# Mutational analysis of a minibinder against an Imperialibacter DUF3828 protein

The target is a DUF3828 domain-containing protein from Imperialibacter.

Target sequence: MKALAIFSTLLLGIHFATAHSPEEEKGTAAENLGRQILSSFQNKSIKEYYHLFPSLEELHGLMMANSEAYSVFLDVAKKDFAKVYQKRIKPEIESAYLRTFYAGCELGIEWSEVLFVGAYETEAPRADGTNSLVIEFLSGQKNYKLLVEKVMILSGEWKTTQYINLI

Starting minibinder sequence: DALDEYRRALDESANSVDDLYEVLFEFLSNFFSEDTADKVVKALKKKIKNSGGSEEEVLKKLKKIFSRFLIFFEIFFS

Structure prediction before any mutation:
Amino acid sequence: MKALAIFSTLLLGIHFATAHSPEEEKGTAAENLGRQILSSFQNKSIKEYYHLFPSLEELHGLMMANSEAYSVFLDVAKKDFAKVYQKRIKPEIESAYLRTFYAGCELGIEWSEVLFVGAYETEAPRADGTNSLVIEFLSGQKNYKLLVEKVMILSGEWKTTQYINLI
Amino acid sequence: DALDEYRRALDESANSVDDLYEVLFEFLSNFFSEDTADKVVKALKKKIKNSGGSEEEVLKKLKKIFSRFLIFFEIFFS
């Protein structure tokens, strides 16, 4: 029967498309990063947070992949960039974590007892290769959101930044 | 916000190779020593000079390089 065969083909096609959709993988990646970020606050661990930020070596790789001019920069400035990473970049990540943690405390959030609700992208990725990530969670019976305004998406790896706020 | 000032300076210096190098030097000096910024700018000048090209082609290359530095550093600095 042609109608039954067509219907069955559509159902199988929908199943396969859903199961293998790149958007499902990105949604899963968004939820993975969102869970890891929330877990860092739940565990009161700044170390867990900045493990989700690119390492110095990963930043070197990103620079080399983007422009030959970065090869010139690194040839001359690799040691000084490592100093900037340790003295400016890493402290900004730590400061952003602490600011967000204490903002939650001021609102009455008990971080150790928060429950993950979901995480999702808010827009299409920007031209600079960043995206926005919203993380929804519960504290008590209240809904709260973390916004990571710039999330890096590097060859399927999702990385946090200092652009995190409680909203 | 601080990086927006350098983005505007990039746009305002669009017609002068020397002005673009000066803005790039000031940008790099904000994050590194002046000695390092000077060495990076000198190395870029040498590389771009060795690649040849018209002044218009040099302007285009340098604008692209500076724009990529701004994009990269903007992601990691607030």
């Amino acid at each position: 029967m042609k109608a039954l065969a067509i219907f069955s083909t559509l159902l199988l096609g929908i199943h396969f498309a859903t199961a293998h959709s790149p958007e499902e993988e990105k949604g899963t990646a968004a939820e993975n990063l969102g869970r890891q970020i929330l877990s860092s606050f739940q565990n009161k661990s700044i170390k867990e947070y900045y493990h989700l930020f690119p390492s110095l070596e990963e930043l070197h790789g990103l620079m080399m992949a983007n422009s030959e001019a970065y090869s010139v920069f690194l040839d001359v400035a690799k040691k000084d960039f490592a100093k900037v990473y340790q003295k400016r970049i890493k402290p900004e990540i730590e400061s952003a974590y602490l600011r967000t943690f204490y903002a939650g405390c001021e609102l009455g959030i008990e971080w150790s007892e928060v429950l993950f609700v979901g995480a999702y992208e808010t827009e299409a990725p920007r031209a600079d290769g960043t995206n926005s990530l919203v993380i929804e969670f519960l504290s008590g019976q209240k809904n709260y959101k973390l916004l990571v305004e710039k999330v890096m998406i590097l060859s399927g790896e999702w990385k946090t930044t200092q652009y995190i706020n409680l909203i | 916000d601080a990086l927006d000032e350098y983005r505007r300076a990039l746009d305002e210096s669009a017609n002068s190779v020397d002005d673009l190098y000066e803005v790039l030097f000031e940008f790099l000096s904000n994050f590194f020593s002046e000695d390092t910024a000077d060495k990076v700018v000198k190395a870029l000048k040498k590389k771009i000079k060795n690649s040849g090209g018209s002044e218009e082609e040099v302007l285009k290359k340098l604008k692209k390089i500076f724009s990529r530095f701004l994009i990269f550093f903007e992601i990691f600095f607030s």

All structures and binding outcomes described here are computational predictions rather than measurements.

## 1. L28Q+F77S

The first design, L28Q+F77S, ranks lower than the starting sequence, which remains the current lead. In the binder's fourth helix, F77 lies against target V84, R88 and I89. Serine keeps the backbone hydrogen bond to target Y163 but gives up this packing. Q28, in helix 2, makes fuller contact with target F73 than leucine does, so the missing aromatic ring is the likelier cost.

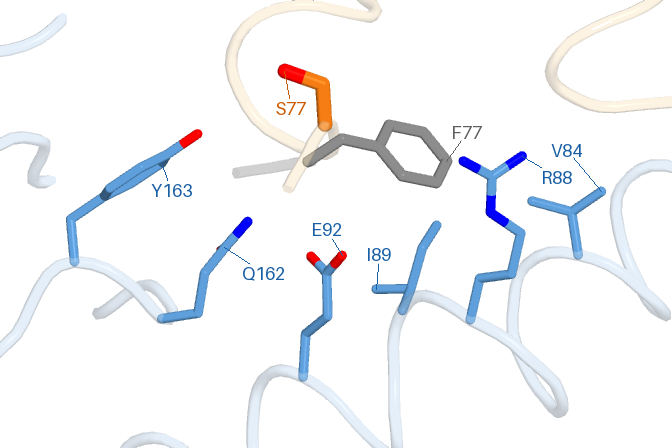
F77S beside target V84, R88 and I89, with the old side chain in gray, the new one in orange and target residues in blue. The close-ups each come from a single predicted structure, whose polar contacts are dashed; some don't hold up in repeat predictions, and the text doesn't count them.

## 2. F32R+V40L+S78E

F32R+V40L+S78E is computed to be strongly unfavorable, and no reliable binding mode emerges. In the current lead, F32 of helix 2 contacts target F73, D80, F81 and V84, while V40 of helix 3 meets target F73 and V76. Arginine would bring charge into a largely hydrophobic patch, and leucine would add bulk. At the C-terminus, glutamate could repel target E92, the hydrogen-bond partner of S78. Any of these may contribute.

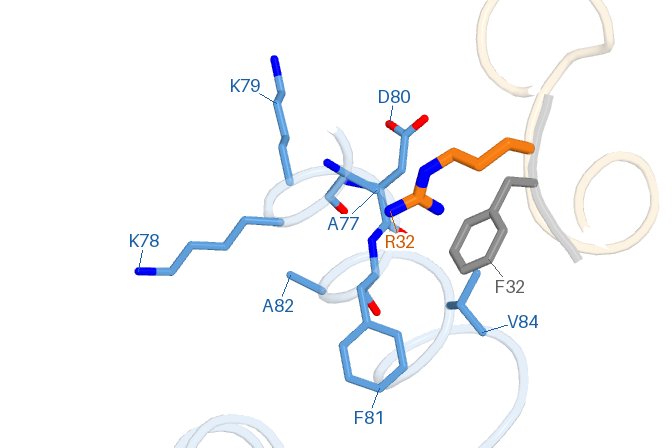
F32R, overlaid on the earlier design's pose, near target D80, F81 and V84.

## 3. F31T+A43M+F76H

Combining F31T+A43M+F76H gives a design that ranks far lower and cannot be placed on the target with confidence. Binder F76 normally occupies a hydrophobic pocket lined by target F53, L59, I89 and M152, where a polar histidine is probably a poor fit. F31T also removes a ring that rests on target R88, and A43M enlarges a helix 3 residue that only grazes target V72 and V76.

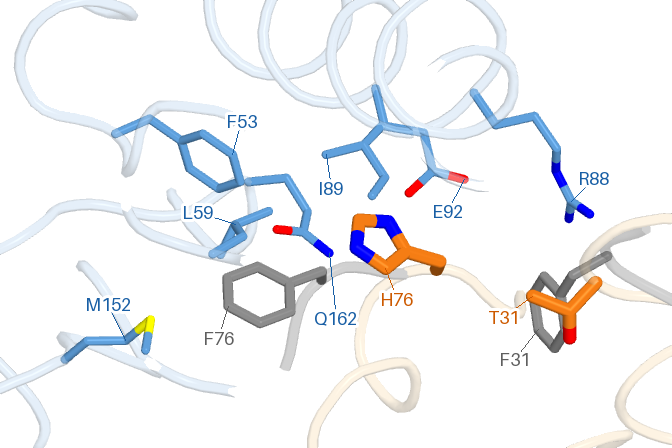
F76H and F31T, overlaid on the earlier design's pose, with target F53, L59, R88, I89 and M152.

## 4. F31Y+F76S

The F31Y+F76S design ranks below the current lead. Tyrosine preserves the contact with target R88, whereas S76 reaches only I89 of the four target pocket residues and loses the backbone hydrogen bond to target Q162. Neighboring binder I75 also leaves target T130. An underfilled pocket is the most plausible explanation.

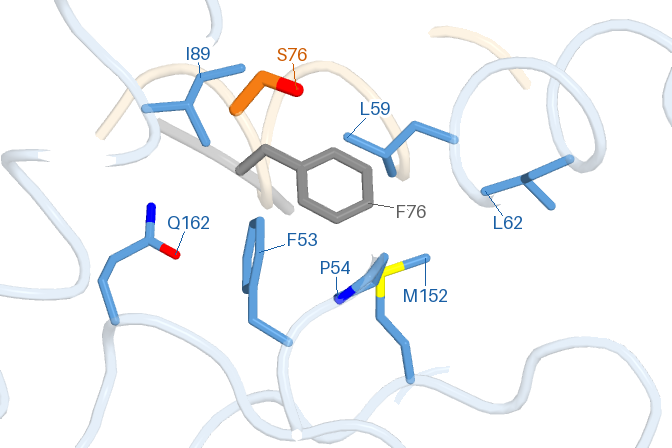
F76S among target F53, L59, I89 and M152.

## 5. R68F+F72I+S78T

R68F+F72I+S78T is computed to be unfavorable. In helix 4, F72 spans target L62, M63, Y70 and F81, but the shorter isoleucine retains only the first two. F68, one turn earlier, gains packing on target M63 and N66 while losing the backbone hydrogen bond to target Y70. T78 keeps a hydrogen bond to target E92. Two mutations thus withdraw from target Y70, which may account for the decline.

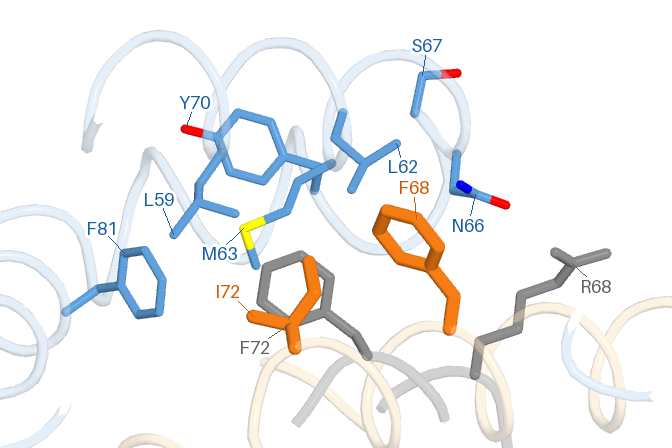
F72I and R68F with target L62, M63, N66, Y70 and F81.

## 6. F31Y+E74M+S78I

With F31Y+E74M+S78I, the design ranks lower. Y31 again rests on target R88. M74, in helix 4, cannot form glutamate's salt bridge to target K150, and I78 loses serine's hydrogen bonds to target E92, although both bond to target Y163 through the backbone. Hydrophobic side chains may suit this polar edge poorly, but contacts also disappear elsewhere, including the salt bridge from binder K47 to target E68.

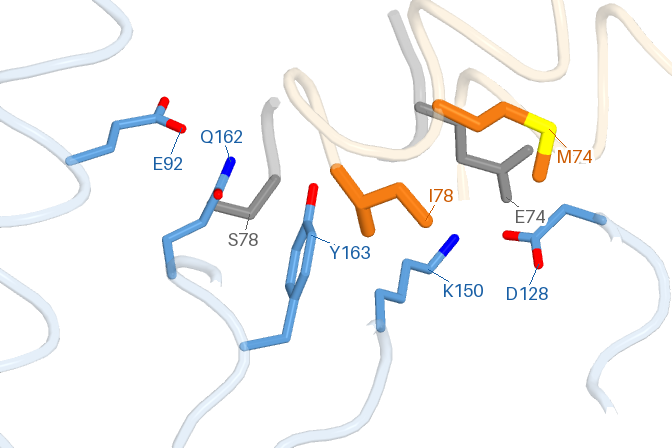
S78I and E74M near target E92, K150 and Y163.

## 7. T36V+E74S+S78N

T36V+E74S+S78N is computed to be favorable and becomes the current lead. V36, in helix 3, still packs against target D80 but gives up threonine's hydrogen bond to it, and binder K39 now forms a salt bridge with that aspartate. S74 and N78 keep contact with target Y163 while dropping the links to target K150 and E92, which therefore appear dispensable. Binder F69 and F73 also gain packing on target A69 and M63, respectively. No single mutation can be credited.

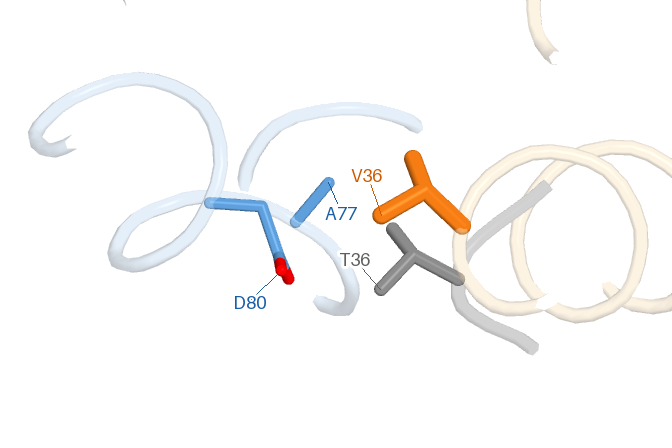
T36V next to target A77 and D80.

## 8. F72Y+F77M+N78R

Adding F72Y+F77M+N78R yields a design that ranks lower. Y72 forms a hydrogen bond with target N66 but leaves target M63, and R78 gains a salt bridge to target E149. M77 makes backbone bonds to target K150 and Y163, yet loses the ring's packing on target V84, R88 and I89. Binder F76 also loses target M152 and Q162. The new polar interactions seemingly fail to repay the lost hydrophobic contact.

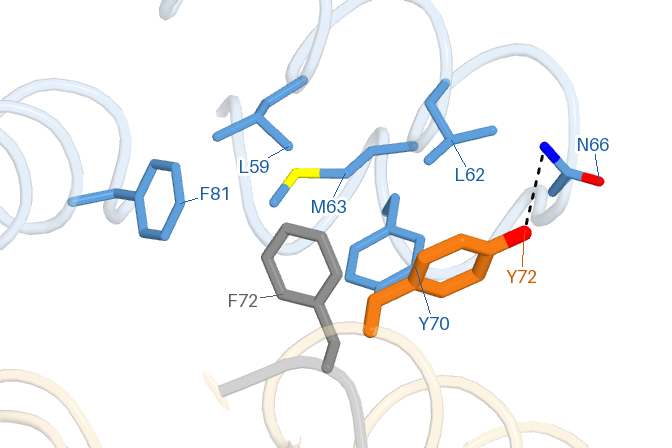
F72Y with target L62, M63, N66 and Y70.

## 9. K39W+F76Y

The pair K39W+F76Y is computed to be highly unfavorable, leaving the binder's position uncertain. Tryptophan cannot reproduce the salt bridge from K39 to target D80 or its side-chain reach and charge beside target V76. Tyrosine would push a hydroxyl into the nonpolar pocket occupied by binder F76. That reading agrees with the histidine and serine designs, although the two mutations are not separated here.

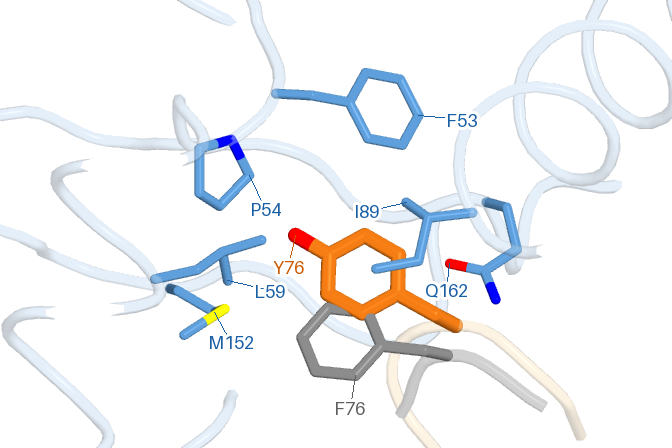
F76Y surrounded by target F53, L59, I89 and M152.

## 10. F31L+R68H+F73K

F31L+R68H+F73K is computed to be roughly neutral, so the current lead stands. L31 and H68 preserve the backbone hydrogen bonds to target R88 and Y70, respectively. K73, in helix 4, abandons the phenylalanine's contacts with target M63, F73 and F81. However, binder F69 now reaches target F73 and binder F72 reaches target F81, suggesting that neighboring rings compensate.

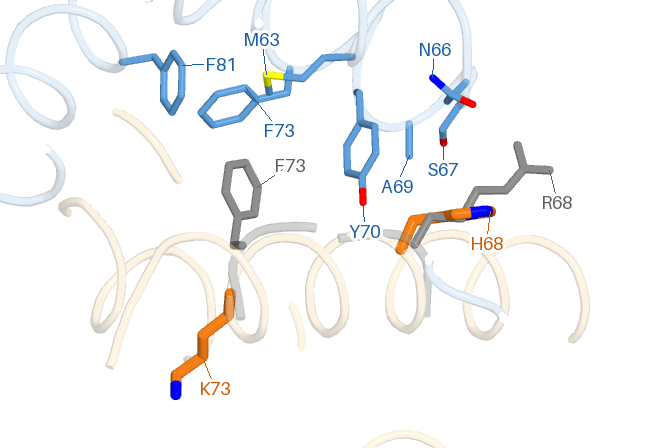
R68H and F73K near target M63, S67, Y70, F73 and F81.

## 11. K39L+F72P+F73M

The design carrying K39L+F72P+F73M ranks much lower, with no dependable model of the complex. Proline at binder position 72 removes the ring that meets target L62, M63 and Y70, and probably distorts helix 4. M73 removes the adjacent ring at the same time, while L39 cannot pair with target D80.

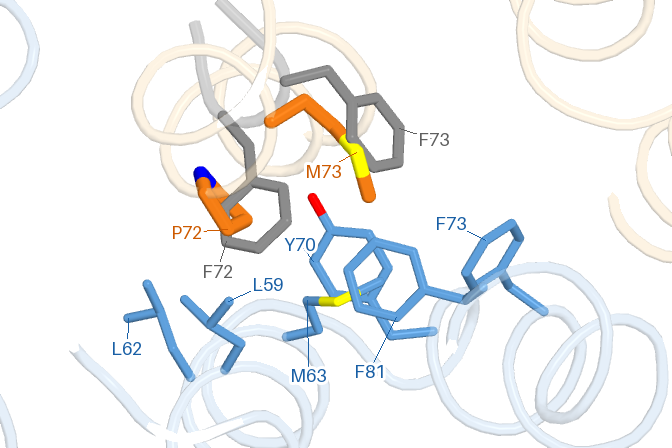
F72P and F73M with target L62, M63, Y70, F73 and F81.

## 12. K39Y+V40R+F73Y

K39Y+V40R+F73Y likewise ranks far lower and lacks a trustworthy binding mode. Arginine would put a long, charged chain where binder V40 fits against target F73 and V76. Since the leucine design also fares badly, space there may be limited. Y39 additionally removes the charge facing target D80, and Y73 adds a hydroxyl near target M63, F73 and F81.

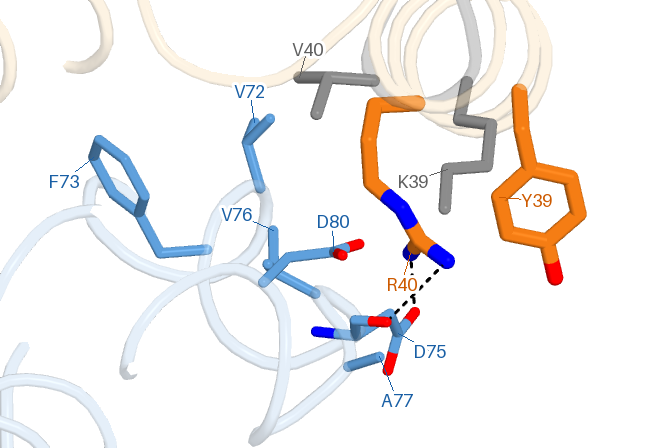
V40R and K39Y beside target F73, V76 and D80.

## 13. L28F+I71N

L28F+I71N ranks higher and is carried forward as the current lead. L28 has no persistent contact with the target, whereas phenylalanine reaches target F73, plausibly extending the aromatic cluster. In helix 4, N71 keeps isoleucine's contact with target D128 and offers that acidic loop residue a more polar neighbor. Either mutation could be responsible, and the gain comes despite loss of the salt bridge between binder K39 and target D80.

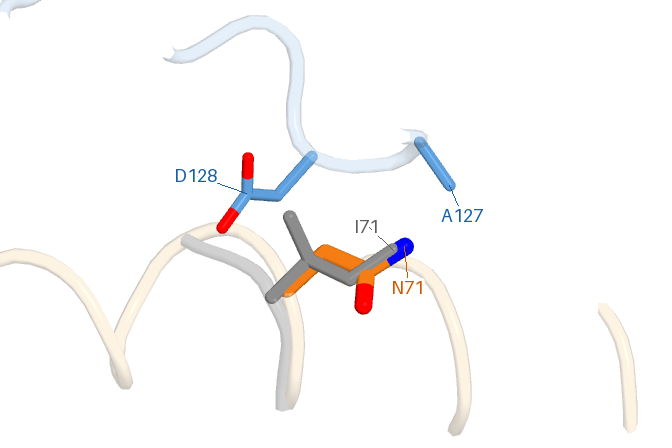
I71N next to target A127 and D128.

## 14. V36W+F72L+F77V

V36W+F72L+F77V is computed to be very unfavorable, and the binder shifts on the target. The bulky W36 extends beyond target D80 to Y70 and V76. L72 contacts target L62, M63 and N66 but loses Y70, and V77 gives up target V84 and R88. Binder F32 also separates from target F73. Enlarging one contact residue while shrinking two others probably disrupts the fit.

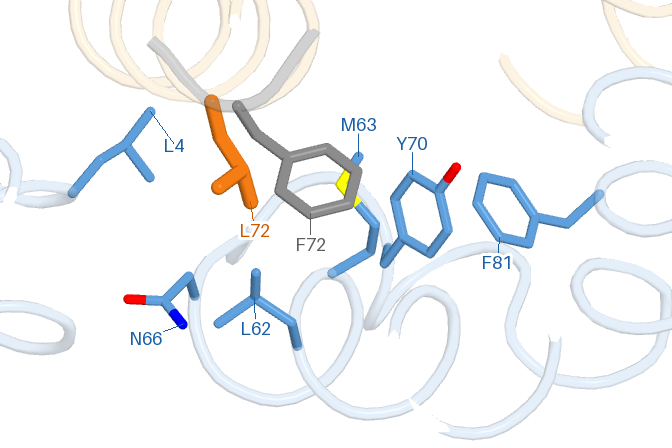
F72L with target L62, M63, N66 and Y70.

## 15. F31Y+A43P+F72M

After F31Y+A43P+F72M, the design ranks far below the current lead. Position 31 remains at the fringe of target V84 and R88. M72 holds target M63 but loses Y70, as isoleucine and leucine do. P43 may kink helix 3, which would explain why binder K47, a turn away, leaves target E68 and V72.

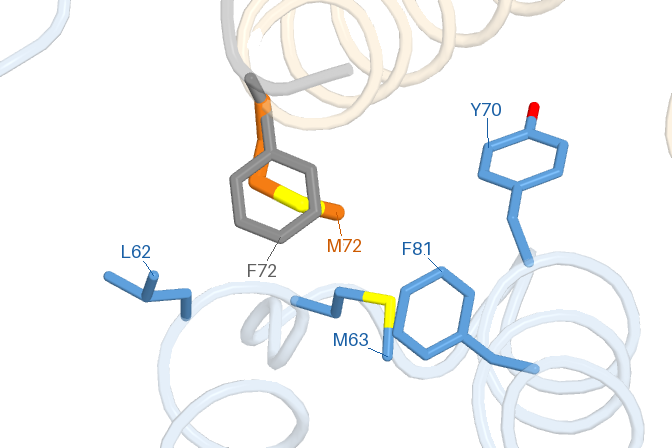
F72M near target L62, M63, Y70 and F81.

## 16. K39R+K61I+F69N

K39R+K61I+F69N is computed to be favorable and replaces the current lead. While K39 only packs on target V76, arginine adds a hydrogen bond to that residue's backbone and restores the salt bridge to target D80. N69, in helix 4, trades packing on target A69 and F73 for a hydrogen bond to the A69 backbone, and still contacts target Y70. Binder K47 and K64 gain polar links to target S71 and E68, respectively. This network may explain the gain, although an indirect effect of I61, which makes no lasting target contact, cannot be excluded.

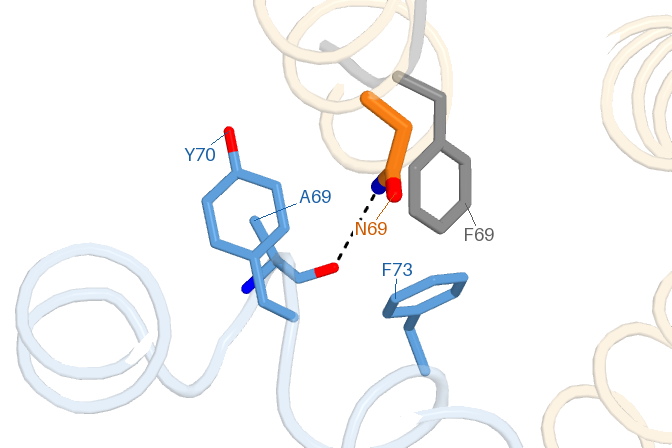
F69N beside target A69, Y70 and F73.

## 17. K47L+G52A+R68M

The K47L+G52A+R68M design ranks lower. L47, in helix 3, loses lysine's hydrogen bond to target S71 and only brushes target V72. M68 keeps the backbone bond to target Y70 but moves its packing from target A69 to Y70. Loop position 52 stays clear of the target. The lost hydrogen bond may matter, but these small contact changes do not fully explain the result.

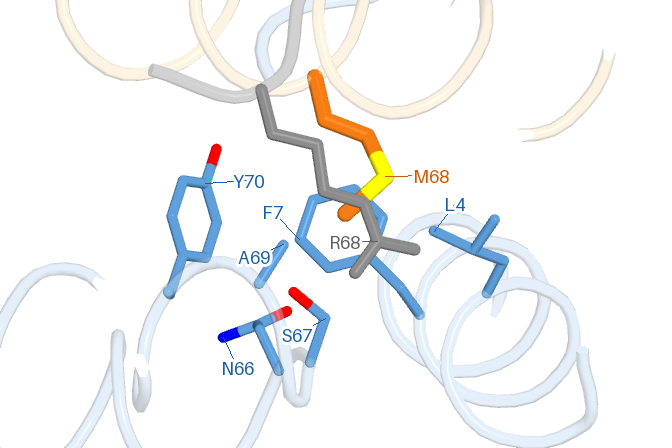
R68M near target S67, A69 and Y70.

## The final design and what the target favors

The best design is design 16, which carries L28F+T36V+K39R+K61I+F69N+I71N+E74S+S78N. It ranks far higher than the starting sequence and has a confidently predicted interface.

Final sequence: DALDEYRRALDESANSVDDLYEVLFEFFSNFFSEDVADRVVKALKKKIKNSGGSEEEVLKILKKIFSRNLNFFSIFFN

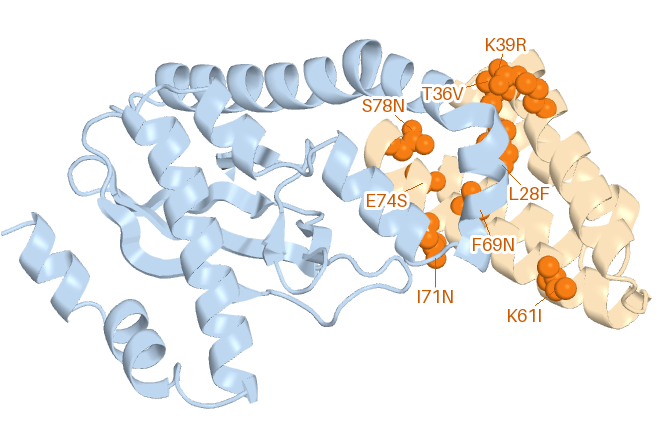
The final complex, with the target in pale blue, the binder in pale orange and side chains that differ from the start as orange spheres.

The predictions favor a core of phenylalanines on the binder, although every inference rests on combined mutations. F76 fills the pocket of target F53, L59, I89 and M152, F72 covers target L59, L62, M63 and Y70, and F77 meets target V84, R88 and I89. Every design replacing one of these ranks lower, even with tyrosine at 72 or 76. Binder F28, F32 and the compact V40 gather around target F73, while binder positions 31 and 73 appear more tolerant.

Around this core, the predictions favor polar partners: arginine at binder position 39 for target D80, lysines at 47 and 64 for target S71 and E68, and asparagines at 69 and 71 for target A69 and D128. Small, neutral polar residues suffice at 74 and 78, and valine suits 36. The changes to avoid are prolines within the contacting helices, charge or added bulk at 32 and 40, tryptophan at 36, uncharged residues at 39, and new polar contacts made at the expense of the core rings.